# Antibody mutations against a NifU C-terminal domain-containing protein

The target was a NIF system FeS cluster assembly NifU C-terminal domain-containing protein from the Patescibacteria group, possibly just one domain of it.

Target sequence: MDQYQLTLKEVTDMFESCGCNANVSTPSSSQVVLTIQGPVSICPSSIFEEHVERAKELMQVAYPNISFHVEVVETEL

Starting antibody Fv: VH: QVQLQQPGAELVKPGASVKLSCKASGYTFVYFGMHWVKQRPGHGLEWIGEIIAYIGYINYNEKIQKKATLTADKSSSTAFMQLSSLTSEDSAVYYCARARTIYGFDVWGAGTTVTVSS VL: DILLTQSPAILSVSPGERVSFSCRASQSVRKLFHWYQQRTNGSPRLLIKYATTSESGIPSRFSGSGSGTDFTLSINSVESEDIANYYCQQDYSSTPTFGSGTKLEIK

Computed backbone of the complex, before any changes:
């Protein structure tokens, strides 16, 4: 089983409790962007921030020494 | 446009209860947290609690005497706060405010002025 | 609770001057920190969210900086419409808290 795929699944599963999709992209060789899209505001701020911080920790294993950015897109579906 | 409508004033007697309403329009009510904030003259802003109707989440300020009970009616897009056992210290303006997670309270009602008077 | 200490209590400046508002948290709140404006007889209005991001529709003369424990709101050229109270807020903990406010006066 691919460790990269397991890491992606763990990150995406964390945000499913908020009804959100999480996608990882690499817009440049020096950046990784985690985009979280959905009805984000059903999740309390402290809980959501904990998920973001844990996602950053997990992605550091997959992308060491690269700048990590989180993008949040509120959708009302 | 996103709006939160609150009644302007409530006059109540000591020891009584009052139920304050906050009617939301212009957005999907259940997908956002609704917060309640108290403001007494000279005392700044005090957070009371929040409700997130979609997940049934309710959270109160544990550092103050519990006076408030938060509820929501999904069908009317209305949040309620009931204040009980009122004293003169409960005389204040009470705001409802919509929150976007991690991005603060982006929409506020005009506030309801509660006056507790014998 | 996380205590937010705002200073000073009153700022009195002339139109066109730069002004800065300070807020210090008793423990790190990362970037879960916001600034509000409240004019006399008005509701609070979100100015700066997530420490540094301007809310939509806020004039560019407003900016925010900081993370962790020390936060600053700045107005780079004060206008008469900026007369108000300014409040900081954290929502890092499960109990959001506000600072006591700074009143801006225009000479």

Numbering is sequential along each chain, and antibody residues are marked heavy or light. The site spanned the target's helices and loop from Val40 to Glu53, a strand bearing Val72 and Glu74, and the terminal Glu76 and Leu77. Initially, the heavy chain covered the target's Ile42, Pro44, Phe48 and C-terminal end, while the light chain met Ser45, Glu49 and Glu53.

All structures and binding outcomes here were computed, and none came from an assay. Each mutant was compared with the parent, the best design up to that point.

## 1. Light Leu32

Mutating light leucine 32 to methionine was predicted to be harmful. In CDR-L1, leucine had rested against target Ser45 and Glu49, whereas methionine found no lasting contact and the antibody bound in a different pose. The branched side chain may have seated this edge better than a flexible one.

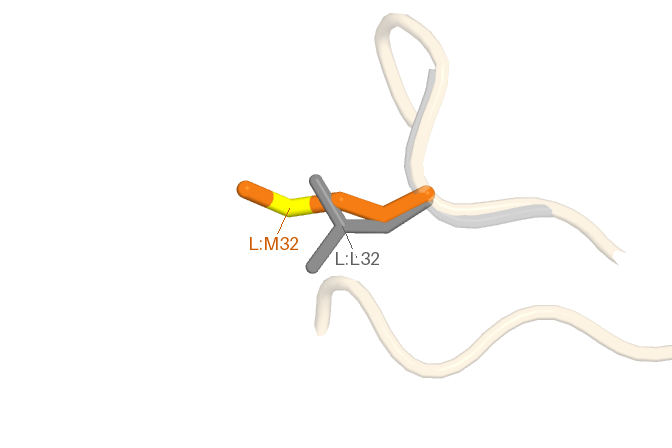
Light leucine 32 to methionine, with the old binder laid onto the new pose, the old side chain gray, the new one orange, and no target residue (blue elsewhere) near enough to draw. Each close-up shows one of several predicted models, with close polar atoms joined by dashes; the description keeps to bonds found in a majority of the models.

## 2. Heavy Phe32 and light Tyr92

Heavy phenylalanine 32 to tyrosine with light tyrosine 92 to lysine gave a predicted gain, and this mutant became the parent. Heavy Tyr32 kept the ring's contacts with target Ser41 and Glu74, and light Lys92, like its predecessor, only grazed target Ser46. Light Arg30 gained a salt bridge to target Glu49. Added positive charge may have suited this acidic site, but neither mutation was tested alone.

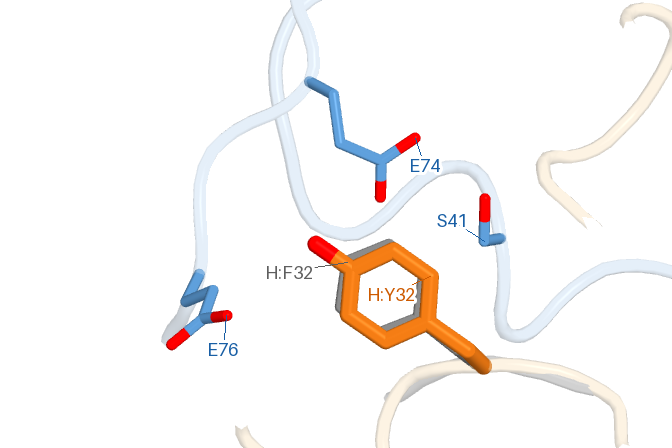
Heavy phenylalanine 32 to tyrosine, with target Ser41, Glu74 and Glu76.

## 3. Heavy Tyr31 and Tyr32

The mutant combining heavy tyrosine 31 to phenylalanine and heavy tyrosine 32 to tryptophan scored far below the parent. In CDR-H1, Tyr31 had touched target Ile42, Glu76 and Leu77, and Tyr32 target Ser41 and Glu74. The mutant could not be placed reliably, leaving lost hydroxyls and added bulk both possible causes.

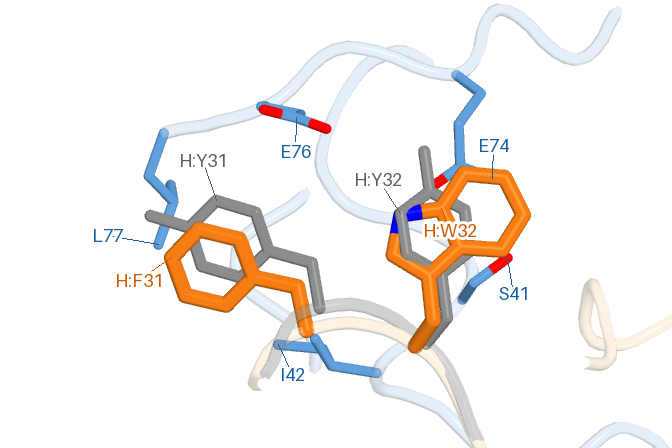
Heavy tyrosine 31 to phenylalanine and tyrosine 32 to tryptophan, laid onto the parent's pose, with target Ser41, Ile42, Glu74, Glu76 and Leu77.

## 4. Light Ser94

Light serine 94 to aspartate was predicted to be harmless but brought no gain, so the parent stayed. Either side chain only brushed target Ser46, suggesting a peripheral CDR-L3 position, although light Asp91 lost its packing against target Ser45.

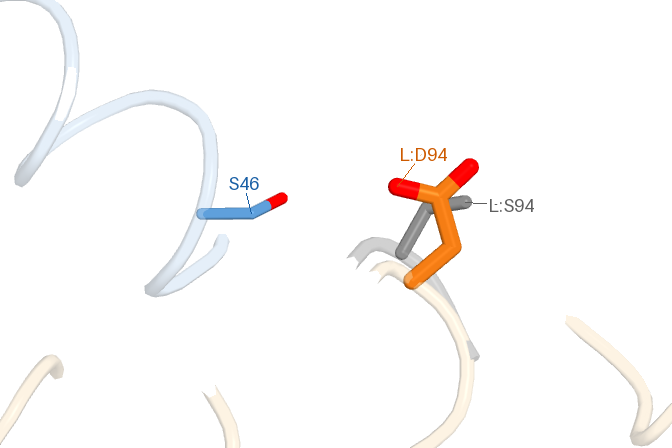
Light serine 94 to aspartate, with target Ser46.

## 5. Heavy Tyr54

Changing heavy tyrosine 54 to arginine caused a large predicted loss. The CDR-H2 ring had lain against target Ile42, and no dependable pose emerged without it. A charged side chain probably made a poor partner for that hydrophobic spot, even on an acidic target.

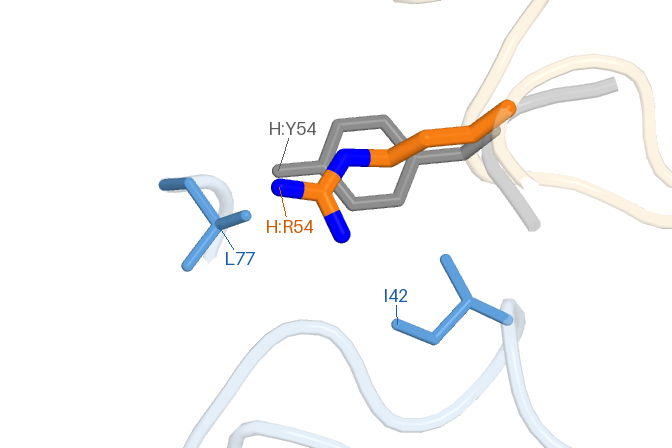
Heavy tyrosine 54 to arginine, laid onto the parent's pose, with target Ile42 and Leu77.

## 6. Light Asp91

Light aspartate 91 to tyrosine was computed to be highly unfavorable. Tyrosine still touched target Ser45 but lacked the aspartate's hydrogen bond. Heavy Thr101 and Ile102 also stopped packing against that serine, and Thr101 lost its hydrogen bond to the target's Val40 backbone. The ring may have crowded the meeting point of CDR-L3 and CDR-H3.

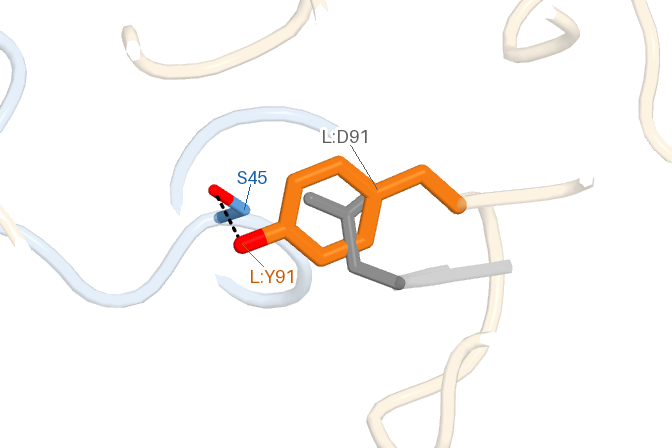
Light aspartate 91 to tyrosine, with target Ser45.

## 7. Heavy Thr101 and light Leu32

With heavy threonine 101 to tyrosine and light leucine 32 to arginine, the antibody was predicted to bind far worse. In CDR-H3, Thr101 had nestled among target Val40, Ser41, Ser45 and Phe48, hydrogen bonding to the Val40 and Cys43 backbones. The pose changed, putting heavy Tyr101 by target Ser17, Cys18 and Ile42 and leaving light Arg32 without a stable partner. Either mutation could have caused the shift.

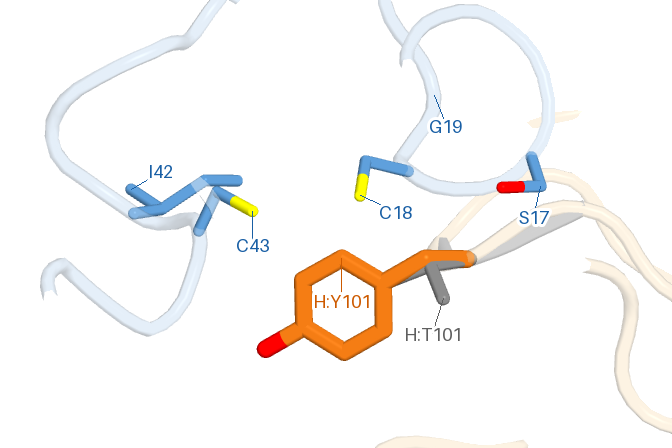
Heavy threonine 101 to tyrosine, with the old binder laid onto the new pose, beside target Ser17, Cys18, Gly19, Ile42 and Cys43.

## 8. Heavy Thr101

Heavy threonine 101 to alanine scored below the parent. Alanine kept the contact with target Val40 and the main-chain bond to Ser41, but lost the other packing and the hydrogen bonds to the target backbone. Light Arg30 lost its salt bridge to target Glu53, and a new one between heavy Arg100 and target Glu74 did not compensate. Threonine's hydroxyl and compact shape both appeared useful.

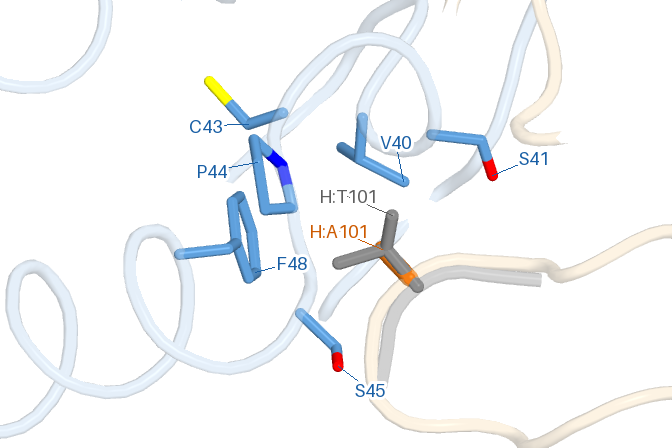
Heavy threonine 101 to alanine, with target Val40, Ser41, Cys43, Pro44, Ser45 and Phe48.

## 9. Light Arg30

Light arginine 30 to valine was predicted to be very harmful. Arginine had formed salt bridges with target Glu49 and Glu53, which a short, neutral side chain cannot do, and the mutant's placement was uncertain. This charge pairing likely anchored the light chain.

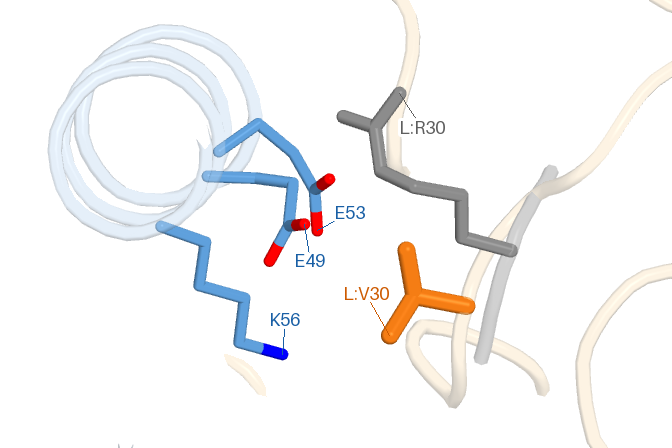
Light arginine 30 to valine, with target Glu49, Glu53 and Lys56.

## 10. Heavy Arg100

Mutating heavy arginine 100 to serine brought a large predicted loss and no trustworthy pose. Arginine had only skimmed target Ser41 and Glu74, so direct contacts did not explain the result. It may have supplied longer-range attraction or supported the shape of CDR-H3.

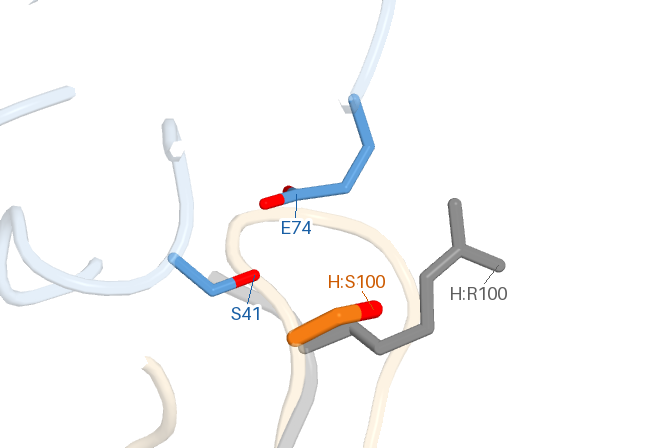
Heavy arginine 100 to serine, with target Ser41 and Glu74.

## 11. Heavy Tyr54 and Tyr103

Together, heavy tyrosine 54 to aspartate and heavy tyrosine 103 to threonine scored far below the parent. The first ring had covered target Ile42, while the second scarcely reached target Val72. No clear binding mode remained, and the pair's effects could not be separated in this mutant.

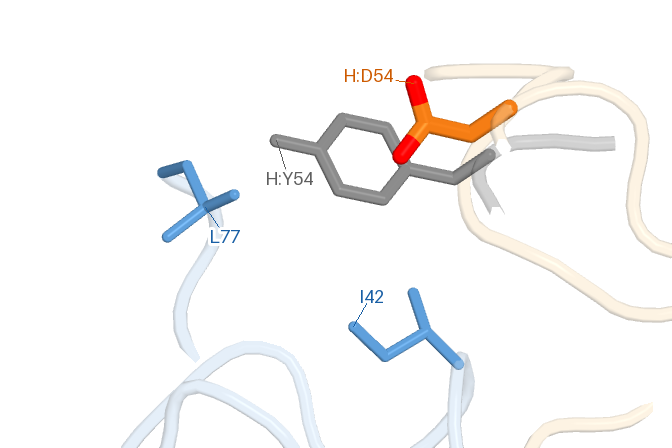
Heavy tyrosine 54 to aspartate, laid onto the parent's pose, with target Ile42 and Leu77.

## 12. Heavy Tyr31

Heavy tyrosine 31 to serine was predicted to be helpful and was carried forward. Serine gave up target Ile42, stayed against Glu76 and hydrogen bonded to the Leu77 backbone. Heavy Thr28 added packing and a main-chain hydrogen bond to target Glu76, and heavy Arg100 formed a salt bridge with target Glu74. The smaller residue may have let the acidic tail settle closer.

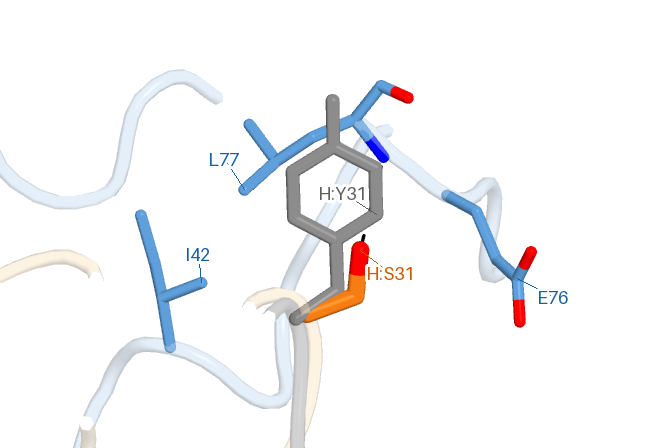
Heavy tyrosine 31 to serine, with target Ile42, Glu76 and Leu77.

## 13. Heavy Ile102

Heavy isoleucine 102 to proline was computed to be favorable, giving a new parent. Proline kept target Phe48 and reached Val72, giving up the packing and main-chain hydrogen bond at Ser45, which now bonded to the backbone of light Asp91. Heavy Thr101 exchanged its hydrogen bond to target Val40 for packing. The rigid ring may have steadied CDR-H3 against this hydrophobic patch.

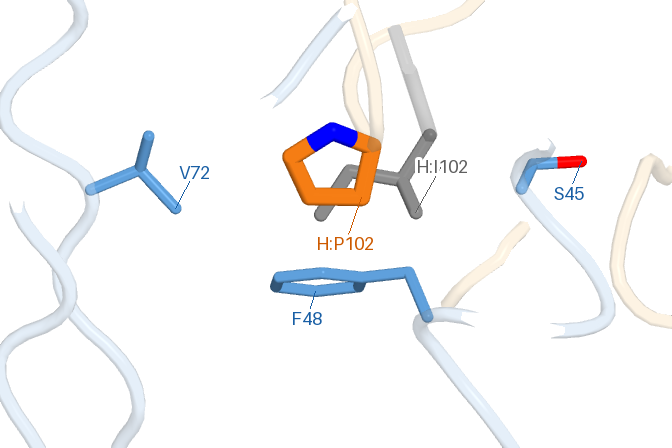
Heavy isoleucine 102 to proline, with target Ser45, Phe48 and Val72.

## 14. Heavy Ser31

The heavy serine 31 to arginine mutant was predicted to bind worse. Arginine lay against target Ile42 and Leu77, with a main-chain bond to Ile42, but left Glu76. Heavy Thr28 stopped packing against that glutamate, heavy Tyr54 lost target Leu77, and heavy Arg100 lost its salt bridge to target Glu74. Like tyrosine, this large residue seemed to hinder its neighbors' hold on the tail.

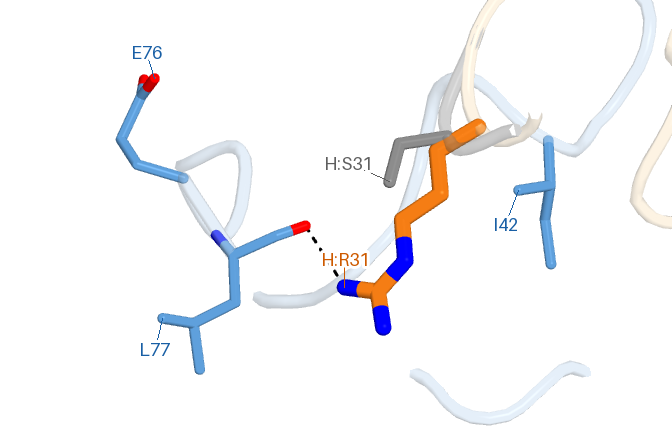
Heavy serine 31 to arginine, with target Ile42, Glu76 and Leu77.

## 15. Light Lys92

Light lysine 92 to leucine was a predicted loss. Lysine had made only glancing contact with target Ser46, Glu49 and Glu53, whereas leucine packed against Glu49. Light Arg30 regained a salt bridge to target Glu53, but heavy Thr101 lost packing with target Val40 and Ser45. Positive charge near the glutamates was perhaps worth more than a nonpolar contact.

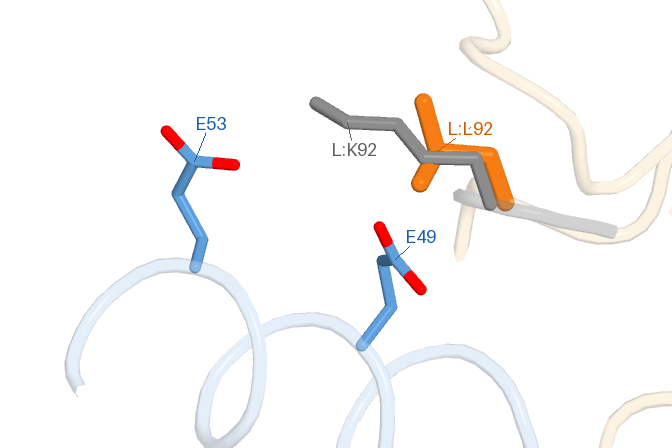
Light lysine 92 to leucine, with target Glu49 and Glu53.

## 16. Heavy Tyr57 and Pro102

Pairing heavy tyrosine 57 to methionine with heavy proline 102 to tryptophan was computed to be strongly unfavorable. Tyrosine had leaned on target Pro44, and proline on target Phe48 and Val72. With no reliable model of the complex, the cause could have been lost ring packing, tryptophan's bulk or both.

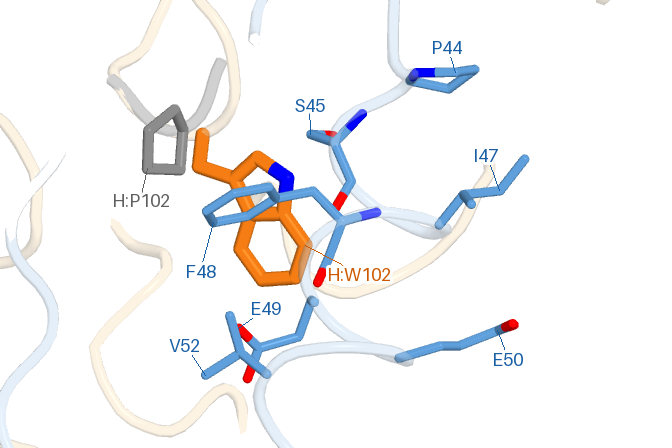
Heavy proline 102 to tryptophan, laid onto the parent's pose, with target residues including Pro44, Ser45, Phe48 and Glu49.

## 17. Heavy Tyr54

On its own, heavy tyrosine 54 to aspartate was predicted to be very harmful. The ring had covered target Ile42 and Leu77, and the mutant had no well-defined pose. Both charges had now fared badly here, suggesting a need for nonpolar surface.

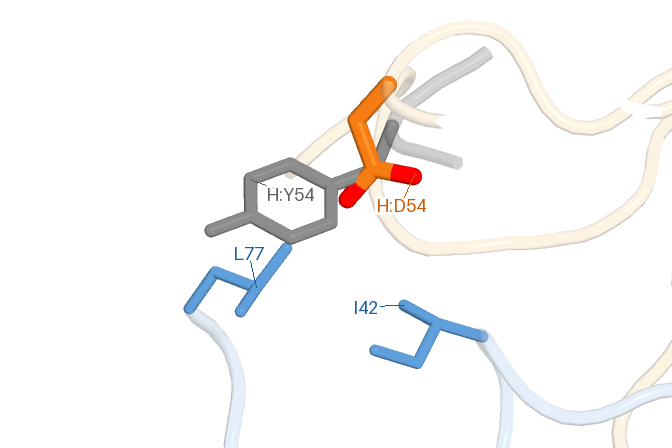
Heavy tyrosine 54 to aspartate, overlaid on the parent's pose, with target Ile42 and Leu77.

## The final design and what the target favors

Mutant 13 was the best design and was predicted to bind far better than the start. It carried heavy tyrosine 31 to serine, heavy phenylalanine 32 to tyrosine, heavy isoleucine 102 to proline and light tyrosine 92 to lysine, and its interface was modelled with confidence.

Final sequence: VH: QVQLQQPGAELVKPGASVKLSCKASGYTFVSYGMHWVKQRPGHGLEWIGEIIAYIGYINYNEKIQKKATLTADKSSSTAFMQLSSLTSEDSAVYYCARARTPYGFDVWGAGTTVTVSS VL: DILLTQSPAILSVSPGERVSFSCRASQSVRKLFHWYQQRTNGSPRLLIKYATTSESGIPSRFSGSGSGTDFTLSINSVESEDIANYYCQQDKSSTPTFGSGTKLEIK

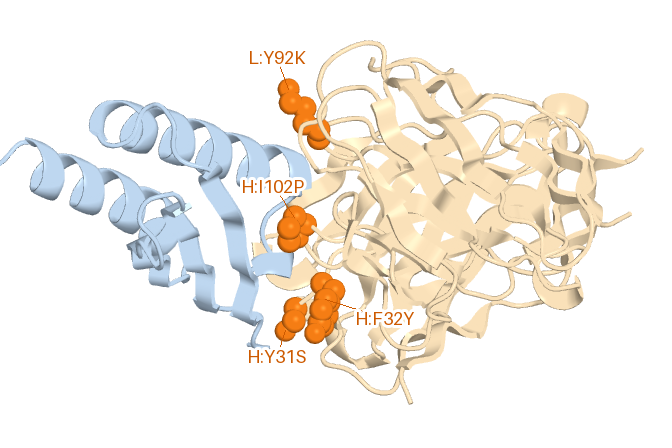
The final complex, with the target pale blue, the antibody pale orange and side chains that differ from the start as orange spheres.

At the center, the predictions favored compact residues: heavy Thr101 bonding to the target backbone, heavy Pro102 against target Phe48 and Val72, and light Asp91 beside target Ser45. They favored nonpolar cover for target Ile42 and Leu77 from heavy Tyr54, and a small polar residue at heavy 31, next to Tyr32, by the target's tail. Positive charge was preferred at light 30 and 92, facing target Glu49 and Glu53, and at heavy 100, facing target Glu74, while leucine suited light 32.

The predictions argued against charge at heavy 54, bulk at heavy 31 or light 91, trimming heavy Thr101, and removing any of those basic side chains.